Tuning a minibinder against a Desulfuromonadales tetratricopeptide repeat protein

The surface this binder covers lies near the C-terminal end of the target sequence, which comes from a Desulfuromonadales tetratricopeptide repeat protein. Its helices and loops expose aromatic and aliphatic side chains among many arginines and lysines. Nothing here has been measured in a lab: both the structures and the effects on binding are computational predictions.

Target sequence: MSHDHISQLFIGIEEAKRGNTLLGMQLLNGLQEDSPHHRFYEAKAWFSYCLAKEKRDFRQAIASCQDAWEKKPDSSEICLALGRIYLLAGHRSAAIRVLQRGLEIDNNREIYRLLSSIGIRKSPVFGFLDRKNMVNIFTGRLFRRIGLR

Starting binder, a helical protein of 73 residues: SLEEEVARLFTPESRAELLAFADMLYNDADTPEAKEELKDQFRAHLGQGNPVEDRIIQVALDFLDRRIAEDAQ

The two are predicted to dock like this:
Amino acid sequence: MSHDHISQLFIGIEEAKRGNTLLGMQLLNGLQEDSPHHRFYEAKAWFSYCLAKEKRDFRQAIASCQDAWEKKPDSSEICLALGRIYLLAGHRSAAIRVLQRGLEIDNNREIYRLLSSIGIRKSPVFGFLDRKNMVNIFTGRLFRRIGLR
Amino acid sequence: SLEEEVARLFTPESRAELLAFADMLYNDADTPEAKEELKDQFRAHLGQGNPVEDRIIQVALDFLDRRIAEDAQ
């Protein structure tokens, strides 16, 4: 039983992210909170995205995805799903804020791609000069700390 | 010897910190061109007159080469 749920969960998430939201919605429908899998709340977030795209009830989709985020606030994946729901709803500023919050959690490549695709960044979070400056600062601090400078 | 000096100064903790930093910037650079630019930015710290520093920078460069090779497959 749980093996079929795990496969359905993984496939449903990936289909939702790919834009096959009808299939994603079908695969993710009826998720049970028995907590055997660490991606349960991420699956609920992607189900909310599928509902937003298929049913266009953005208030309910946002609320449902926010509930998932409250249960797992350390997931950049949920930030990604919520950001995509906000974009569908035309809430550009809210989408940008939650996507940038996701990048504070970890280096989610899909968030980088989404922000680039909507014109927020020509480079990811750090531009060319920012990365150059960060390397200069880091190497200087490291070499001073170990006695080389 | 150089190897002894590097081993003394470049602790496992410092190595892990350097690689975590390089990994963070690697993941931030979302195009192959930006990843090559990142290598150039580390390369700019080579040849400053201290061979221990050069060895430490080479550790970061070798790491970035491994990441690029992994992502090419």
């Amino acid at each position: 039983m749980s093996h079929d749920h795990i496969s359905q969960l993984f496939i449903g998430i990936e289909e939702a992210k790919r834009g096959n939201t009808l299939l994603g919605m079908q695969l993710l429908n009826g998720l049970q909170e028995d907590s055997p899998h660490h991606r349960f709340y991420e699956a609920k977030a992607w189900f909310s995205y599928c509902l937003a795209k298929e049913k266009r009830d953005f208030r309910q989709a946002i609320a449902s995805c926010q509930d998932a985020w409250e249960k797992k606030p350390d997931s950049s994946e949920i930030c990604l799903a919520l950001g995509r729901i906000y974009l569908l709803a035309g809430h550009r500023s809210a989408a940008i804020r939650v996507l940038q919050r996701g990048l504070e959690i970890d280096n989610n490549r899909e968030i980088y791609r989404l922000l680039s695709s909507i014109g927020i960044r020509k480079s990811p979070v750090f531009g060319f000069l920012d990365r150059k400056n960060m390397v200069n600062i880091f190497t200087g601090r490291l070499f001073r700390r170990i006695g080389l400078r | 010897s150089l190897e002894e000096e590097v081993a003394r100064l470049f602790t496992p903790e410092s190595r892990a910190e350097l690689l975590a930093f390089a990994d963070m910037l690697y993941n931030d650079a979302d195009t192959p061109e930006a990843k090559e630019e990142l290598k150039d930015q580390f390369r700019a710290h080579l040849g400053q007159g201290n061979p221990v520093e050069d060895r430490i920078i080479q550790v970061a460069l070798d790491f970035l080469d491994r990441r690029i090779a992994e992502d090419a497959q």

Each mutant is made from the best design so far, which I call the reference, and is compared with it. All changes are in the binder.

The first mutant combines M24F and L25M in helix 2. M24 only grazes target M134, while L25 rests against target F126, R131 and M134. With these changes, the binder is expected to bind more tightly, and it becomes the reference. F24 reaches target Y112, L115 and F126, and M25 keeps the contacts with R131 and M134. The ring probably fills a hydrophobic patch that methionine left open, though neither change is tested alone.

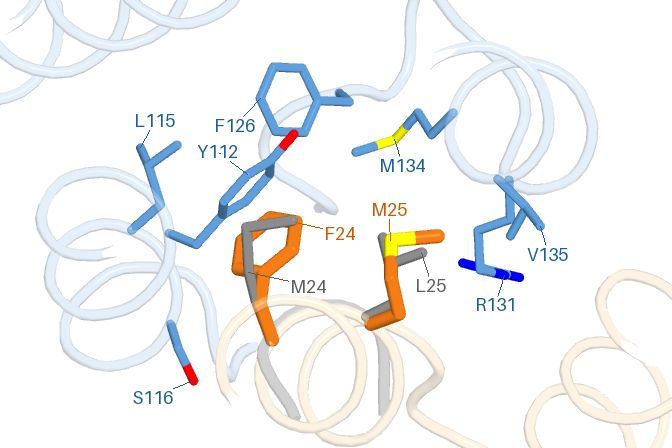
M24F and L25M near target Y112, L115, F126 and R131, with old side chains gray, new ones orange and target residues blue. Throughout, dashed lines are the polar contacts of just the one model drawn; a bond that most other predictions lack is treated as absent in the text.

Next is E17D in helix 2. E17 hydrogen-bonds to target N107, lies against F138 and forms a salt bridge with R145. The predicted effect on binding is neutral, so the reference stands. The shorter D17 gives up those partners and pairs with target R109, a trade that may roughly balance.

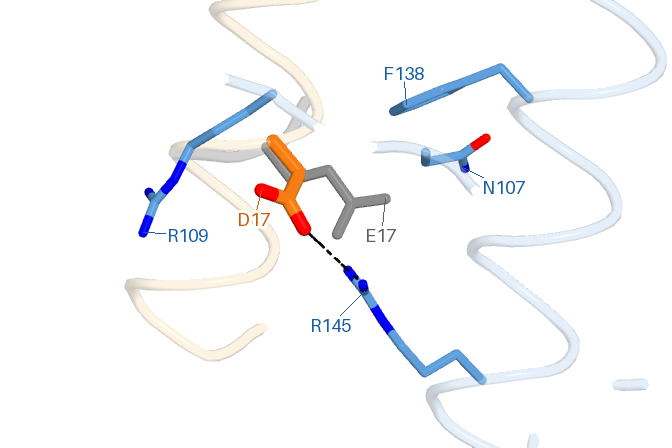
E17D with target N107, R109, F138 and R145.

A16V enlarges a helix 2 residue that just brushes target R109. Following this change, predicted binding is reduced, and A16 stays. There is no reliable model of the complex to explain why, but valine is β-branched and generally suits a helix less well than alanine.

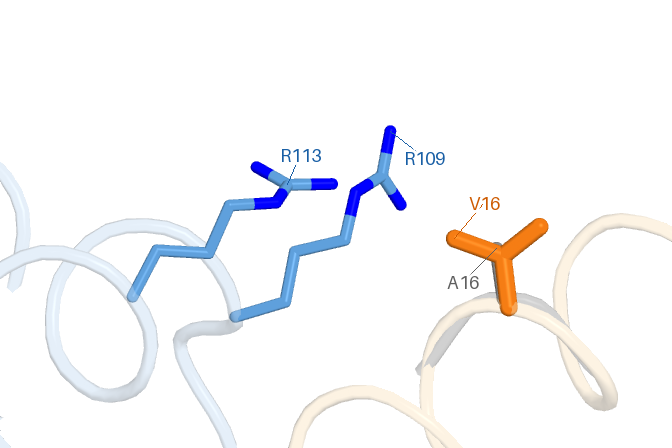
A16V beside target R109 and R113.

The next mutant carries S14T, A16E and D28N in helix 2, plus H45Q in helix 3. In the reference, S14 hydrogen-bonds to target R145, A16 sits by R109, D28 pairs with R131, and H45 hydrogen-bonds to N136 and T139. With all four, the modelled binder appears to bind more tightly, and the set is carried forward. T14 touches target L142, E16 forms a salt bridge with R109, N28 makes a backbone hydrogen bond to R131, and Q45 preserves the histidine's hydrogen bonds. An acid facing R109 is a plausible contributor, but its share cannot be separated out.

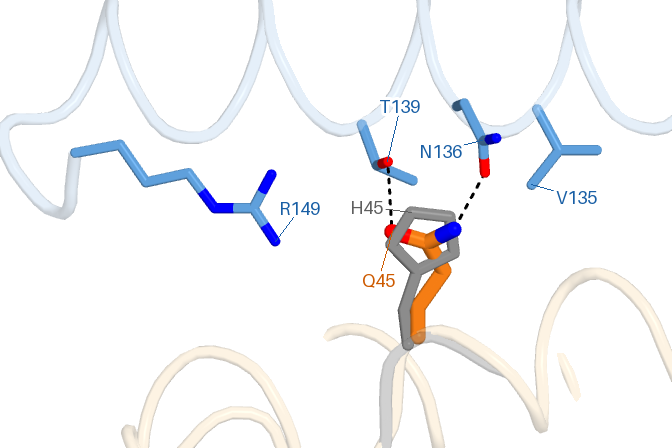
H45Q with target V135, N136 and T139.

L18E and F21Q both lie in helix 2. L18 leans on target F138, and F21 nestles among target Y112, M134, V135 and F138. With this pair, the binder is expected to bind far less tightly, and both are dropped. The binder can no longer be placed with confidence. Putting a charge and an amide against a hydrophobic surface probably costs both packing and hydration.

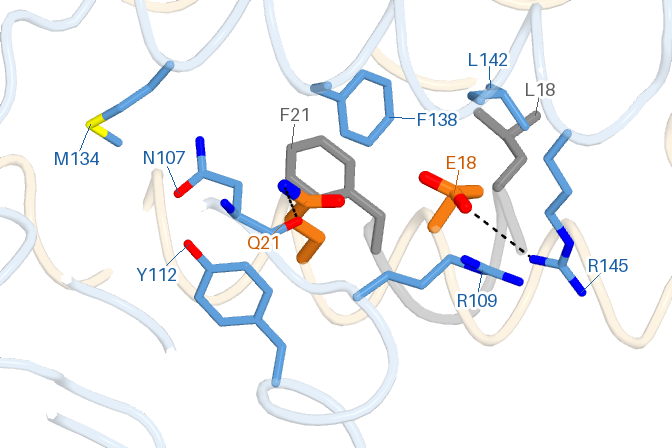
F21Q and L18E near target Y112, M134, F138 and L142.

L9N, E17N, F21L and Q41A span the first three helices. L9 touches target I146 and L148, E17 pairs with target R145, F21 occupies its hydrophobic site, and Q41 lies along target K132 and V135. The predicted effect is strongly unfavorable, so the reference is unchanged. L21 reaches only F138, N17 has no salt bridge, and N9 retains only L148, whereas A41 keeps both its neighbors. Binder F24 also loses target L115 and S116, which suggests a general loosening of helix 2.

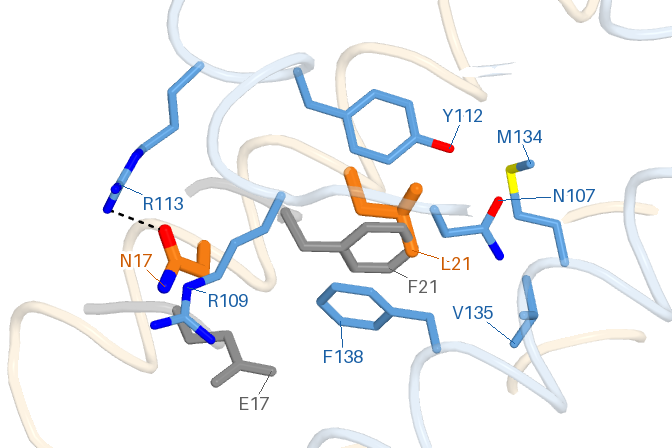
E17N and F21L with target N107, Y112, M134 and F138.

Another mutant combines E16R, E17D, F21Y and Q41R. The two glutamates pair with target R109 and R145, F21 sits in the site around target M134, and Q41 touches target K132 and V135. Following these changes, predicted binding is sharply reduced, and none is kept. No dependable bound structure emerges. The added arginines may be repelled by this basic surface, and the tyrosine hydroxyl may be hard to bury.

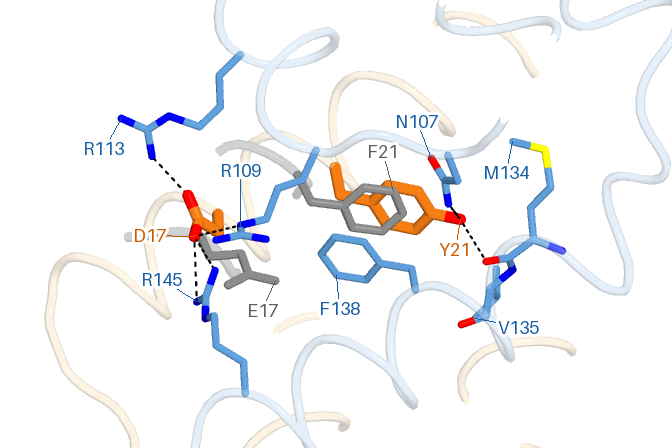
F21Y and E17D near target R109, M134, F138 and R145.

L38N alters a helix 3 leucine that makes only glancing contact with target V135. With it, the modelled binder appears to hold the target more tightly, and this becomes the reference. N38 hydrogen-bonds to target R131, and binder E37 gains a salt bridge to the same arginine. Since this is a single change, the credit is clear. The likely reason is that an underused hydrophobic group gives way to a polar partner for R131.

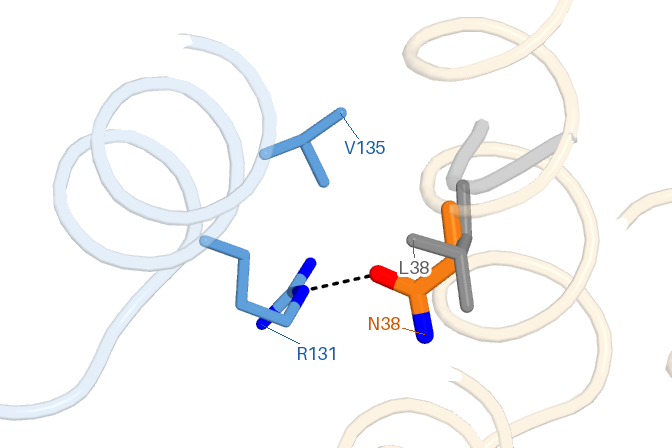
L38N with target R131 and V135.

Next come E16A and Q41F. E16 now forms salt bridges with target R109 and R113, and Q41 still lies along target K132 and V135. With these changes, the binder is expected to bind less tightly, so they are set aside. F41 adds contacts with target F128 and R131, while A16 merely touches R109. The extra packing apparently fails to repay the lost charge pairing, although the ring could carry a cost of its own.

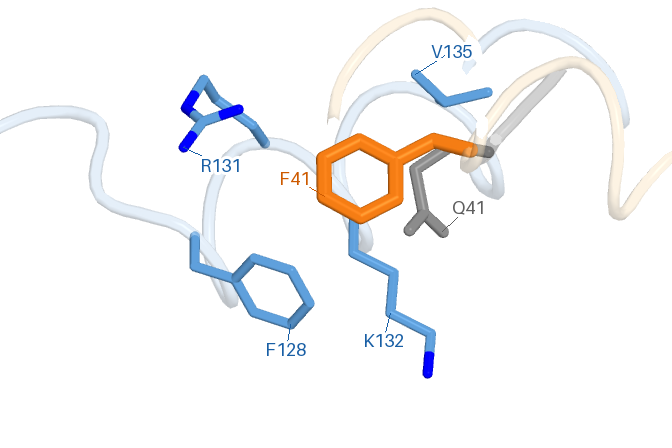
Q41F among target F128, R131, K132 and V135.

M25R and F42I replace residues in helices 2 and 3 that rest on target R131 and V135, respectively. Their predicted effect is strongly unfavorable, and the reference stands. Without a trustworthy model of the complex, I can only suggest that R25 brings like charges together at R131, or that isoleucine fits poorly in the space left by the ring.

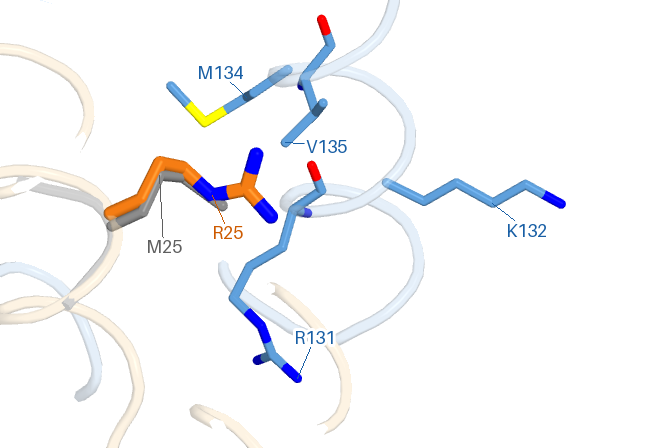
M25R near target R131, K132, M134 and V135.

F21I comes with D30Y, which is in the loop after helix 2. F21 contacts target Y112, M134, V135 and F138, and D30 lies against target R121. Following this pair of changes, predicted binding is greatly reduced, and both are discarded. The binder's placement is uncertain. Loss of the F21 ring would fit the earlier results, but the tyrosine may contribute too.

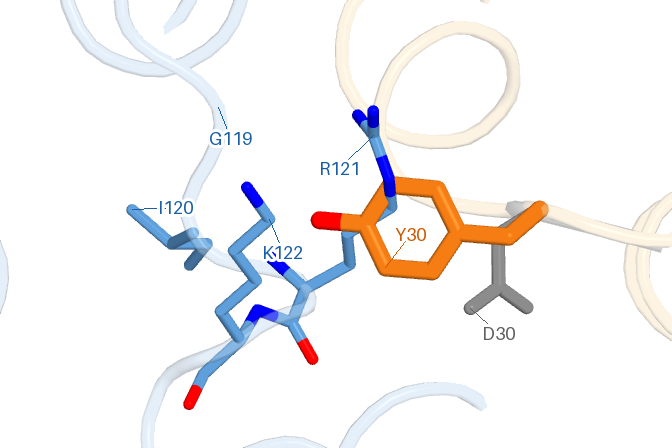
D30Y beside target G119, I120, R121 and K122.

D30E lengthens that same loop residue next to target R121 and preserves its charge. With it, the modelled binder appears to bind about as tightly, so D30 stays. E30 touches both R121 and target K122 without forming a salt bridge, and such contact between flexible side chains is probably worth little.

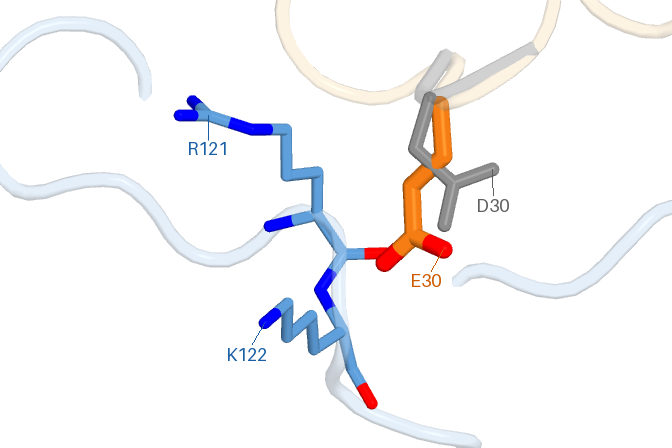
D30E with target R121 and K122.

E17R, F21N, F42Y and I57L reach across helices 2 to 4. E17 pairs with target R145, F21 and F42 share target V135, and I57 touches target F143. With all four, the binder is expected to bind far less tightly, and none is carried forward. No convincing complex is obtained. A reversed charge near R145 and a small polar residue in the aromatic site are the likeliest causes, and the result says little about the two milder changes.

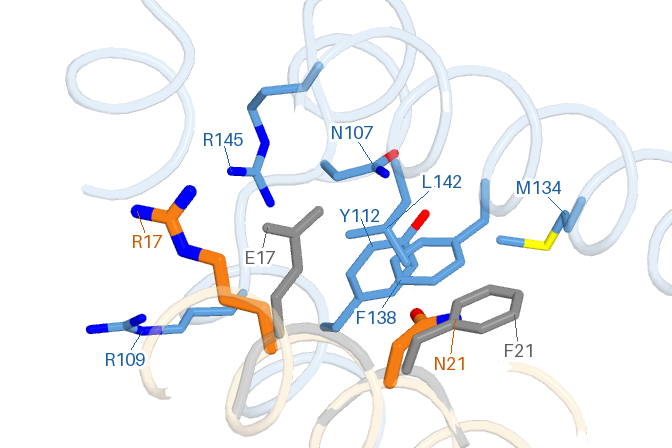
E17R and F21N near target R109, Y112, F138 and R145.

E53G removes a helix 4 side chain that lies against target F143 and L148 and pairs with R149. The predicted effect is essentially nil, and E53 is retained. G53 hardly reaches the target and binder L9 loses its contacts, while binder N50 picks up L148. This end of the interface may be able to rearrange at little cost.

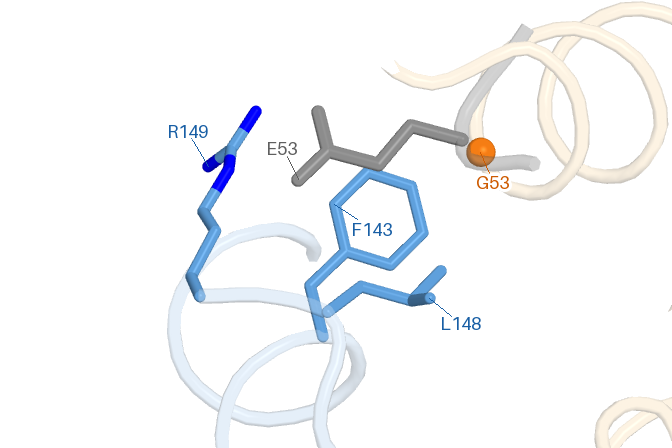
E53G with target F143, L148 and R149.

E17D now returns alongside D54N in helix 4. E17 contacts target N107, F138, L142 and R145, whereas D54 has no lasting contact with the target. Following these changes, predicted binding is enhanced, and the mutant becomes the reference. D17 forms salt bridges with both target R109 and R145, and N54 still has no steady partner. Earlier, E17D alone was neutral and paired only with R109. The difference could come from the changes adopted since then or from an indirect effect of D54N.

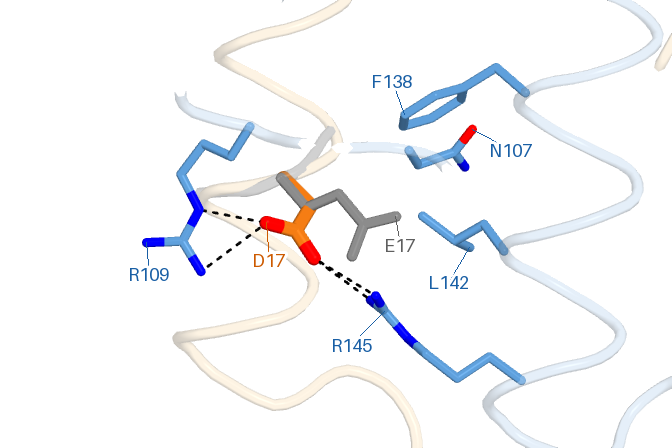
E17D with target N107, R109, F138, L142 and R145.

N27Y and D30Y sit near the end of helix 2 and in the loop beyond. N27 hydrogen-bonds to target S116, and D30 touches target R121. With both tyrosines, the modelled binder appears to bind much less tightly, and they are dropped. Y27 finds no stable partner and binder F24 loses S116, while Y30 still touches R121. That points toward position 27, although D30Y is never tested alone and cannot be cleared.

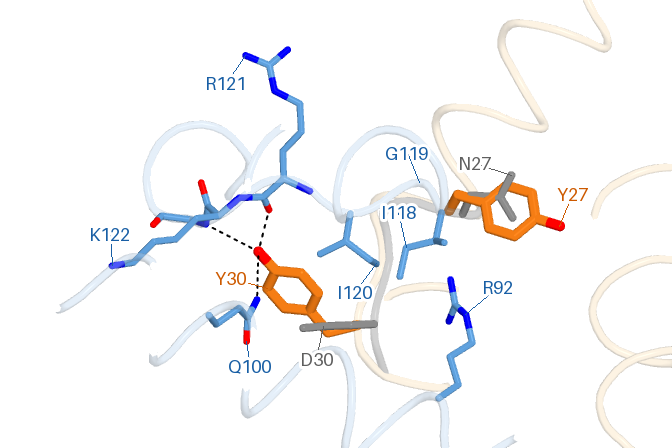
D30Y and N27Y near target I118, I120, R121 and K122.

Q41N is paired with L46K, in the loop after helix 3. Q41 rests on target K132 and V135, and L46 has no persistent target contact. The predicted effect is neutral, leaving the reference in place. N41 keeps the same neighbors and K46 does not engage the target, which may explain why this positive charge is tolerated.

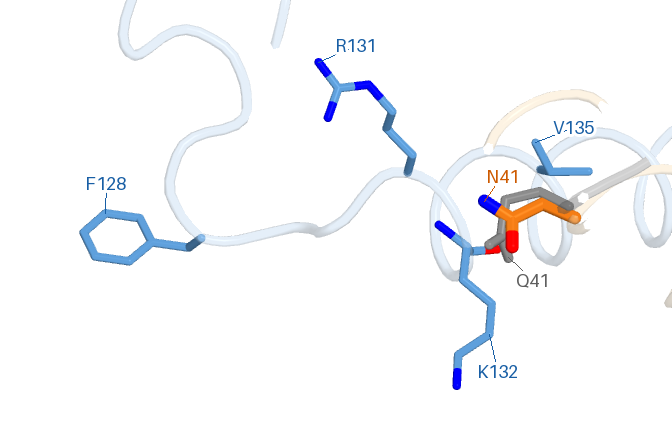
Q41N with target F128, R131, K132 and V135.

Another mutant joins Q41N, at that same K132 and V135 site, to T31S, at a loop position with no steady target contact. Following these changes, predicted binding is about the same, and neither is adopted. N41 holds its contacts and S31 makes none. Binder E37 and N38 lose their polar bonds to target R131 as binder N27 and N28 gain backbone hydrogen bonds to R121 and R131, possibly in compensation.

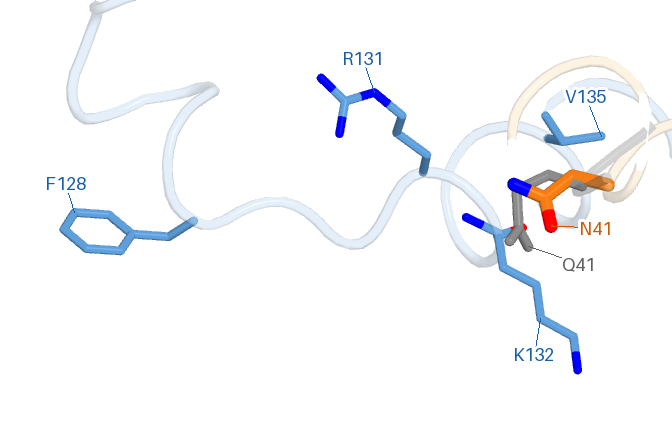
Q41N beside target K132 and V135, with F128 and R131 also drawn.

Q41N by itself shortens the amide lying along target K132 and V135. With it, the modelled binder appears to bind just as tightly, so Q41 stays. N41 touches both residues, suggesting that either length serves. The hydrogen bond from binder N38 to target R131 disappears here too, which is a reason not to pin the benefit of L38N on that bond alone.

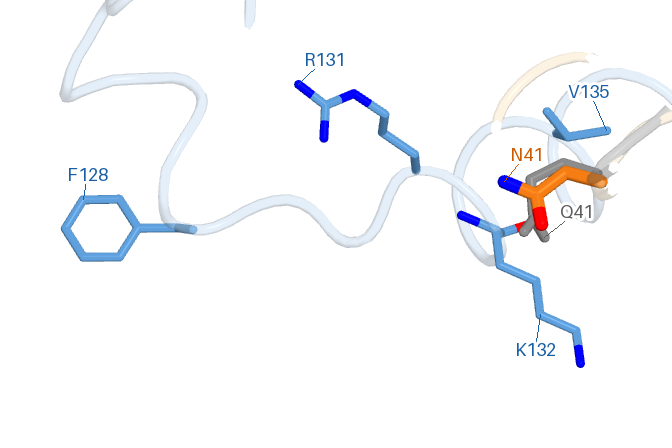
Q41N near target F128, R131, K132 and V135.

The best design overall is therefore the reference established by E17D and D54N, and it is predicted to bind far better than the start, with a confidently modelled interface. It carries S14T, A16E, E17D, M24F, L25M, D28N, L38N, H45Q and D54N.

Final sequence: SLEEEVARLFTPETREDLLAFADFMYNNADTPEAKEENKDQFRAQLGQGNPVENRIIQVALDFLDRRIAEDAQ

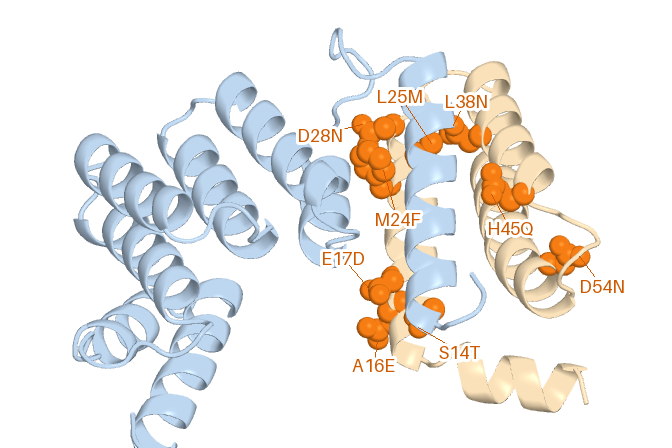
The final complex, with the target pale blue, the binder pale orange and side chains that differ from the start as orange spheres.

For this target, the predictions favor an aromatic center on binder helix 2. F21 sits among target Y112, M134, V135 and F138, and F24 extends the packing toward L115, I120 and F126. Every mutant that replaces F21 is predicted to be far worse, though each also carries other changes.

Around that center, they favor acids and amides: E16 and D17 facing target R109 and R145, N27 at target S116, E37 and N38 near target R131, and Q45 at target N136 and T139. Hydrophobic F42, I56 and I57 cover target V135 and F143, although their individual value is untested. Glutamate at binder position 30, asparagine at 41 and glycine at 53 are tolerated without a predicted gain.

The predictions argue against valine at binder position 16 and, on the weaker evidence of combined changes, against polar or smaller residues at 21, tyrosines at 27 and 30, and arginines at 16, 17 or 25, where they would face the target's own positive charges.